# Nanobody design against a replicative DNA helicase

The target was the replicative DNA helicase from Gammaproteobacteria.

Target sequence: MKAPLYTDILAICQEIANASNTDNDELRLASCKKLQVLCATNQDSPKDHPLQWEALADFTEDGEQAMDIYEVALATAEKLALPVFTASAYLAMALRQVEFEEKEQALIFANKANDVAQSIESEELKTEITELLSQLTQE

Starting nanobody, numbered sequentially rather than by an antibody scheme: QVQLQESGGGLVQAGGSLRLSCAASGSIIGKKDRTWYRQAPGKQREWVATMDYFGDTEYASSVEGRFTLSRDNAKNTVYLQMNSLKPEDTAVYYCNLIDGIDLYWGQGTQVTVSS

This is the structural model for those sequences.
Amino acid sequence: MKAPLYTDILAICQEIANASNTDNDELRLASCKKLQVLCATNQDSPKDHPLQWEALADFTEDGEQAMDIYEVALATAEKLALPVFTASAYLAMALRQVEFEEKEQALIFANKANDVAQSIESEELKTEITELLSQLTQE
Amino acid sequence: QVQLQESGGGLVQAGGSLRLSCAASGSIIGKKDRTWYRQAPGKQREWVATMDYFGDTEYASSVEGRFTLSRDNAKNTVYLQMNSLKPEDTAVYYCNLIDGIDLYWGQGTQVTVSS
Repeated sequence: MKAPLYTDILAICQEIANASNTDNDELRLASCKKLQVLCATNQDSPKDHPLQWEALADFTEDGEQAMDIYEVALATAEKLALPVFTASAYLAMALRQVEFEEKEQALIFANKANDVAQSIESEELKTEITELLSQLTQE
Repeated sequence: QVQLQESGGGLVQAGGSLRLSCAASGSIIGKKDRTWYRQAPGKQREWVATMDYFGDTEYASSVEGRFTLSRDNAKNTVYLQMNSLKPEDTAVYYCNLIDGIDLYWGQGTQVTVSS
């Protein structure tokens, strides 16, 4: 199932990323707020989808808050039976733990992503998950 | 750092075809969405099509059925096949790439469709 709000989500994400590239913190924060409002306004509606929750978590700087938002993405993906997005959210959580130098937690989330990936068709996502697992287990 | 290079633009008669390429260099780990926009003189930039990280595609209603995205992962390149071109498709076509939260733009390639 494609995100019903895909074009709106994309436009906001492009705006956030562009504001970051130009070091415009005021615009970046305002655009992040737009994404937060979009997610909150549409939660548990026919327009709800794991894509916007994962996007919001990706752009959330506070790591604990980001992980809470990824949990909402996971719950939404499971509710809608979208295993590609379940695997995607676990991979994103793993990458955030790598960013925080939390290797043990990163490995836990990467393994969860890999478990879900056994049932998905995206070779690109599967490859990225196995590459992350390889990196995390080399040492 | 990622760099994008568009190519394949040019002059074509209405009803003709062109294939645009967007090649990315500077490999990075992360989710990558590749998007085409276009901007005609005096108009705002218009979204055309996106290939998301999972390989799923979305098209603007104005181009759906005429334009097709594809990719070659070995070359890190996304293609936009443009068929049944119309004069209103005349624009500079821009590719961008989102990798996680980072956004990269190409320089654009001119497409001109004569009647």

All structures and effects on binding described here were predicted by a model, and none was measured in a laboratory.

## 1. I98K+L103R

I98K+L103R, in CDR3, was predicted to be harmful and was dropped. In the parent sequence, I98 rested against target Q14, while L103 lay on target A17 and N18 and made a backbone hydrogen bond to N21. The mutant could not be placed reliably, but charged side chains may have suited this uncharged patch poorly.

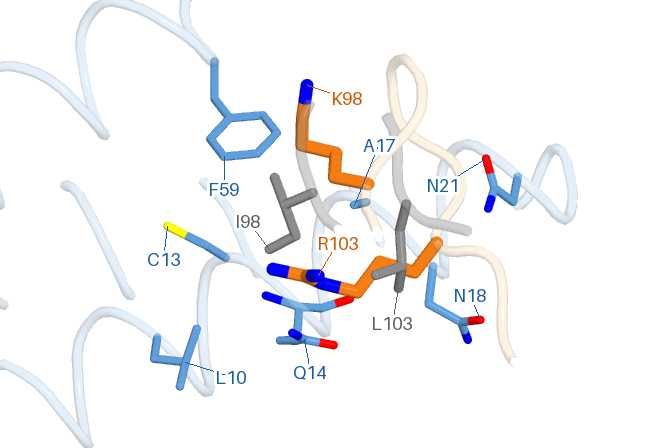
I98K+L103R laid onto the parent pose near target Q14, A17 and N18, with old side chains gray, new ones orange and target residues blue. These views use one predicted model apiece and draw its polar contacts as dashes; the text follows the consensus of the predictions, so the two can differ.

## 2. Y53K

The CDR2 mutation Y53K was predicted to be helpful and was carried forward. The tyrosine had only grazed target E124, whereas the lysine formed a salt bridge with target E54 and a hydrogen bond to S88. The benefit could have come from these bonds or from removing a bulky, poorly engaged ring.

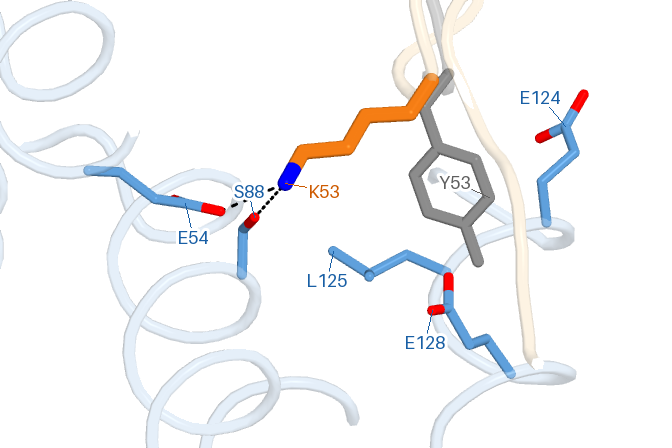
Y53K among target E54, S88 and E124.

## 3. G100R

Predicted to be very helpful, G100R joined the parent sequence. The CDR3 glycine had no lasting contact. Arginine reached a salt bridge with target E99, hydrogen-bonded to the backbone of target D58 and packed against R96. These gains apparently outweighed the like charge of target R96.

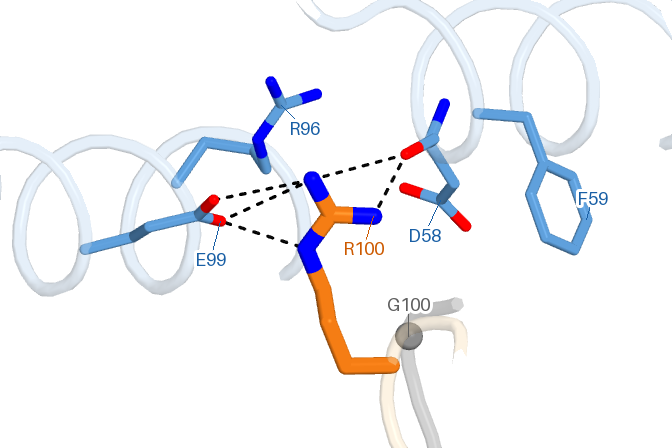
G100R with target D58, R96 and E99.

## 4. T57S

T57S was predicted to be harmless but brought no gain, so it was not kept. Both residues made the same backbone hydrogen bond from CDR2 to target K2, suggesting that the threonine methyl group mattered little.

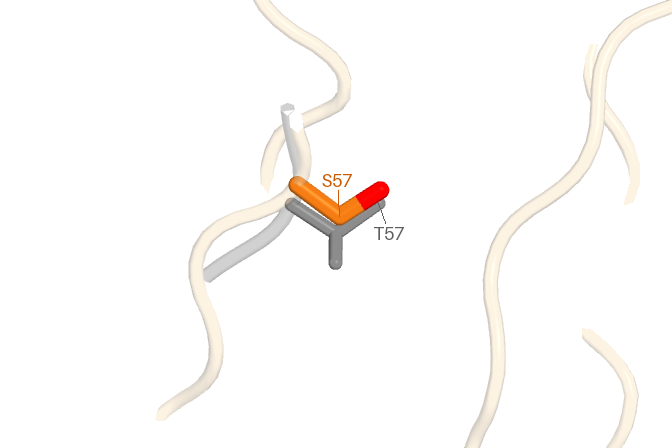
T57S, with no target residue near enough to draw.

## 5. E58A+I101T

Together, E58A+I101T were predicted to be helpful, and both were retained. In CDR2, alanine gave up a salt bridge with target K2 but still touched Y6. In CDR3, threonine kept the packing on target F59 and added target D58, plausibly a better neighbor for a small polar residue. Binder T35 and Y37 also gained hydrogen bonds to target Q14. Neither mutation was tested alone.

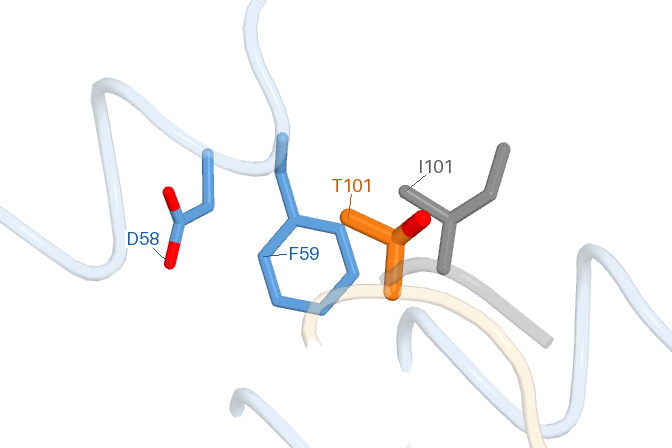
I101T beside target D58 and F59.

## 6. D52E

D52E was predicted to be very harmful, and the parent sequence stood. The CDR2 aspartate had packed on target Y6 and hydrogen-bonded to it, but glutamate kept only the packing. Binder K32 also lost its salt bridge with target E128, and binder T35 its contacts with target Q14. With charge unchanged, the extra methylene probably misplaced the carboxylate.

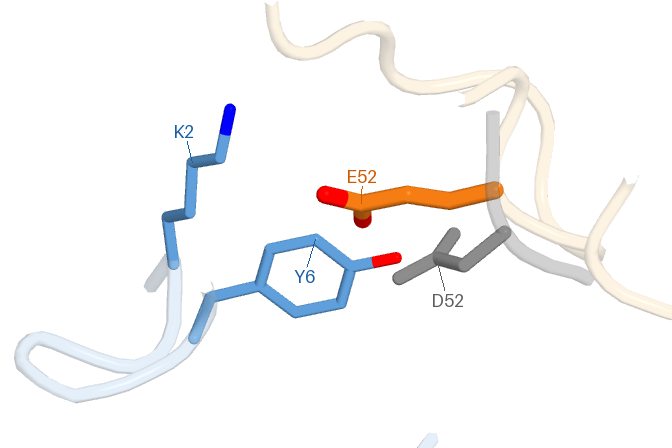
D52E next to target K2 and Y6.

## 7. K31Y+G55R+I98L

The combination K31Y+G55R+I98L was predicted to be helpful and became the parent sequence. In CDR1, K31 had only brushed target E128, whereas Y31 and its neighbor G30 made backbone hydrogen bonds to it. R55 in CDR2 formed a salt bridge with target E124, where glycine had no steady partner. L98 touched target Q14 and A17 more lightly than isoleucine had. Better engagement of the acidic helix may explain the gain, though no single mutation could be credited.

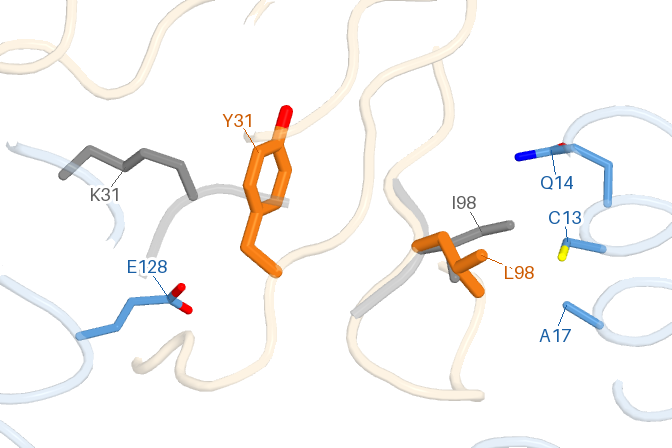
K31Y and I98L near target Q14, A17 and E128, with the old binder laid onto the new pose.

## 8. A58H

The prediction for A58H was neutral, and alanine stayed. Histidine leaned on target Y6 just as alanine had, so the larger side chain seemed to add nothing useful.

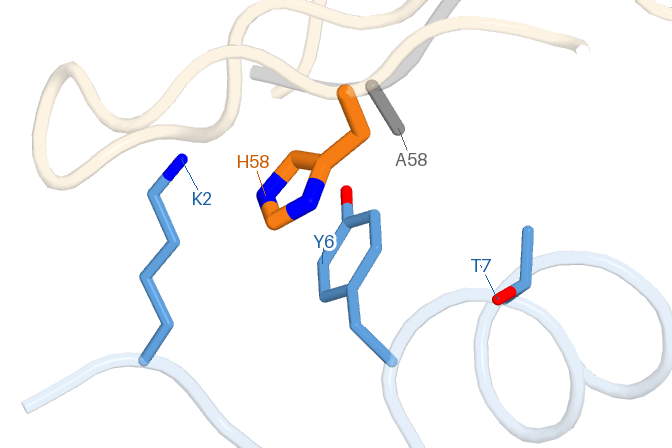
A58H with target K2, Y6 and T7.

## 9. K53A

K53A was predicted to be harmless, though it was not adopted. Alanine lost the hydrogen bond to target S88 and made no stable contact of its own. Lysine was therefore dispensable in this parent sequence, where it no longer paired with target E54. The gain in design 2 may have owed something to removing tyrosine.

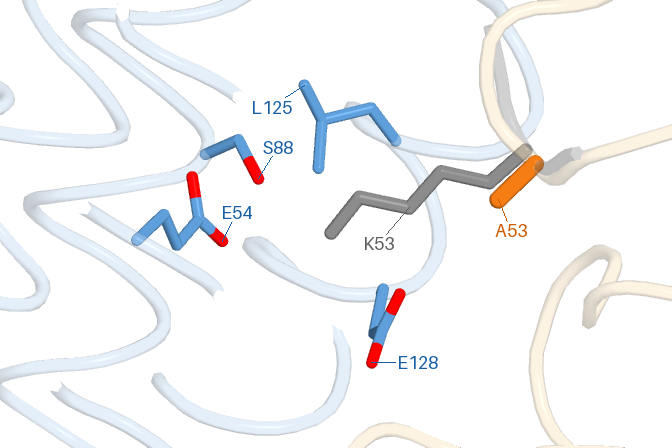
K53A near target E54 and S88.

## 10. K32V+D56E+T57L

As a set, K32V+D56E+T57L was predicted to be neutral and was set aside. Valine lost the CDR1 salt bridges with target E54 and D58, while E56 and L57 preserved the CDR2 contacts with target K2 and Y6. New contacts from binder Y31 to target S88, L91 and E124 may have offset the loss.

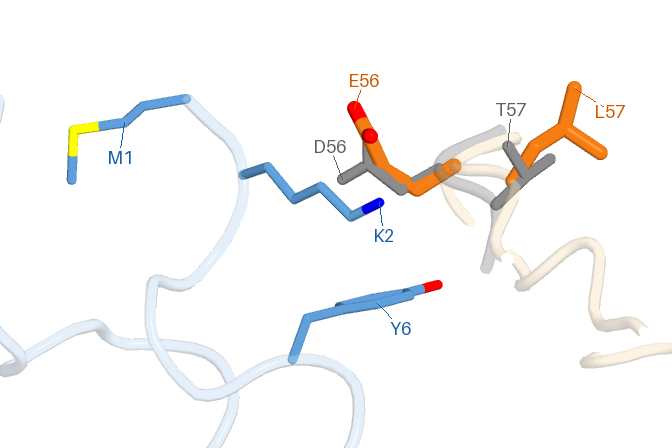
D56E and T57L beside target M1, K2 and Y6.

## 11. I29R

I29R, in CDR1, made no predicted difference and was not retained. Isoleucine had packed against target L95 and E131. Arginine lay along target E128 and E131 and hydrogen-bonded to Q135, but binder G30 and Y31 lost their backbone bonds to target E128, apparently an even trade.

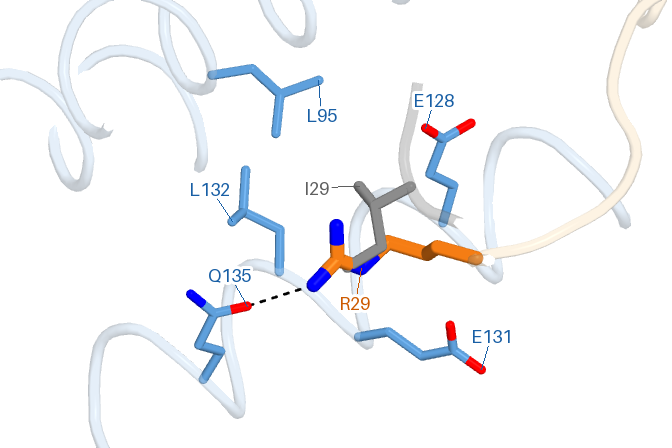
I29R among target L95, E128, E131 and Q135.

## 12. F54L

F54L was predicted to be harmless, leaving the parent sequence unchanged. Leucine held the CDR2 packing on target V84 and F85, though not on S88. This patch seemed to need a hydrophobic partner, but not necessarily an aromatic one.

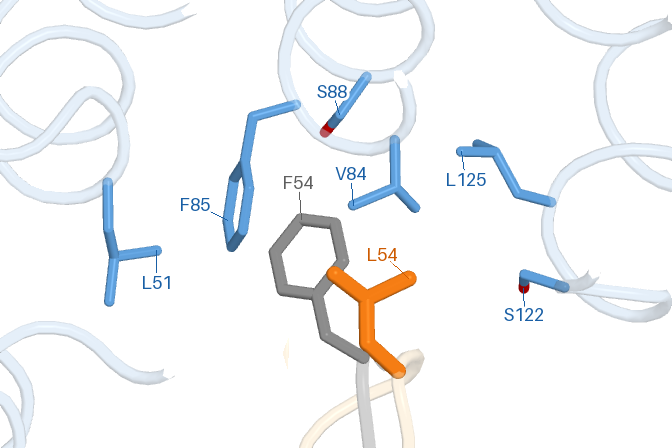
F54L with target V84, F85 and S88.

## 13. D56E+N96L

The pair D56E+N96L was predicted to be harmful and was discarded. D56 had packed on target K2 and Y6, with a backbone hydrogen bond to Y6, but E56 scarcely touched either. In CDR3, leucine could not replace the hydrogen bond from N96 to target Q14. Since D56E was tolerated in design 10, N96L was the likelier cause, although it was never isolated.

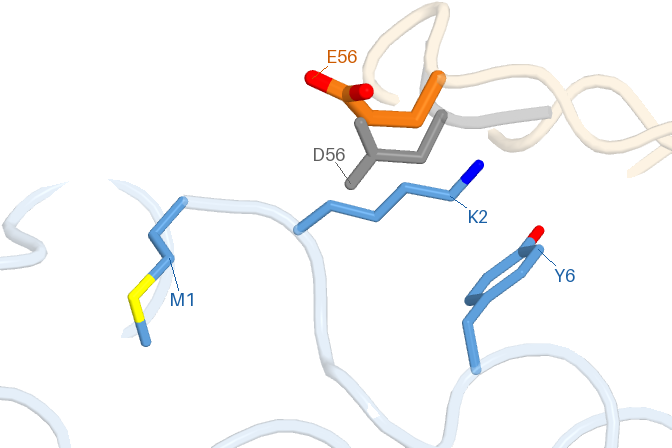
D56E near target M1, K2 and Y6.

## 14. I29F

A neutral effect was predicted for I29F, so isoleucine remained. The ring packed on target E128 and E131 instead of L95 and E131. As with arginine, binder G30 and Y31 lost their backbone bonds to target E128, suggesting that CDR1 had several comparable arrangements.

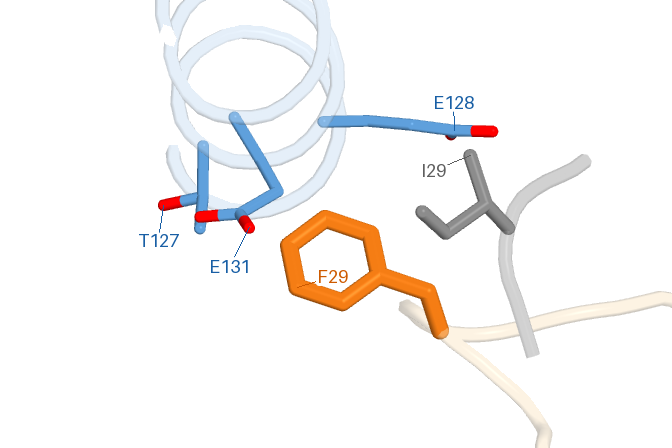
I29F by target T127, E128 and E131, with the old binder laid onto the new pose.

## 15. I29S+D56E+T57L

I29S+D56E+T57L was predicted to be harmful and was not carried forward. Serine lost the packing on target L95 and E131, and the binder shifted. E56 gained a salt bridge with target K2 but left Y6, while L57 lost the backbone bond to target K2. Both CDR2 mutations had been tolerated in design 10, which pointed tentatively to the loss of bulk at binder position 29.

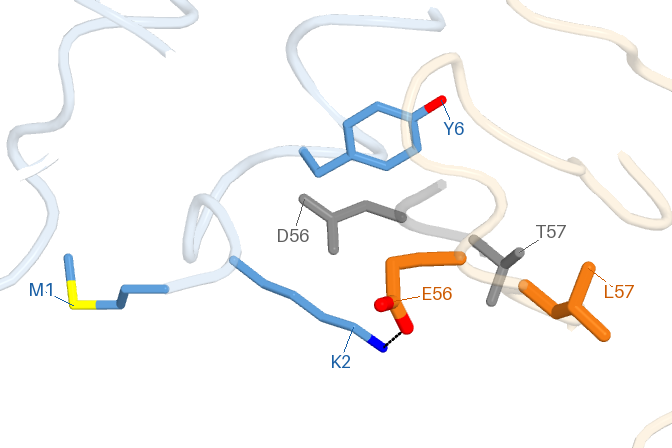
D56E and T57L with target M1, K2 and Y6.

## The best design

Design 7 was the best overall, carrying K31Y+Y53K+G55R+E58A+I98L+G100R+I101T. Relative to the start, these mutations together were predicted to be very helpful, and the interface was modelled with confidence.

Final sequence: QVQLQESGGGLVQAGGSLRLSCAASGSIIGYKDRTWYRQAPGKQREWVATMDKFRDTAYASSVEGRFTLSRDNAKNTVYLQMNSLKPEDTAVYYCNLLDRTDLYWGQGTQVTVSS

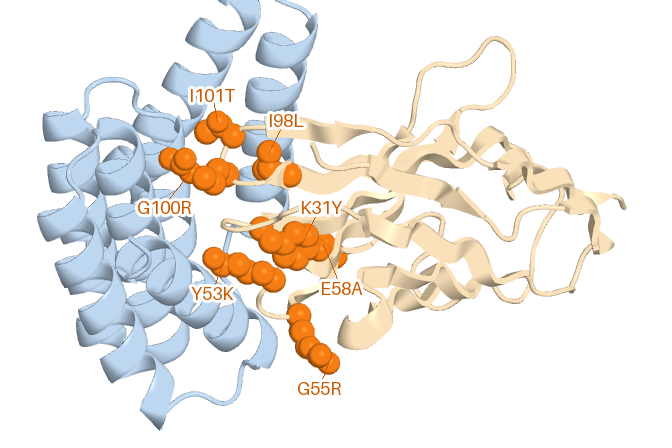
The final complex, with the target pale blue, the binder pale orange and side chains that differ from the start as orange spheres.

## What this target wanted from a binder

The predictions favored basic side chains within reach of the target's acidic residues. The clearest case was binder R100 against target E99. Binder R55 against target E124 fitted the pattern, although it arrived with other mutations. Not every lysine was needed, as K53 could be replaced alone and K32 within a combination.

Short polar residues were favored at binder D52, facing target Y6, and less certainly at N96, facing target Q14, and T101, facing target D58 and F59. Packing came from phenylalanine or leucine at binder position 54 on target V84 and F85, and from binder L103 on target A17 and N18. Binder W47 and T50, never varied, covered target T7 and L10. Position 29 of the binder accepted isoleucine, arginine or phenylalanine, while positions 57 and 58 also allowed some variety.

Above all, the predictions argued against lengthening binder D52 to glutamate. They also disfavored positive charges at binder positions 98 and 103 together, and the combinations that removed the N96 amide or shrank I29 to serine.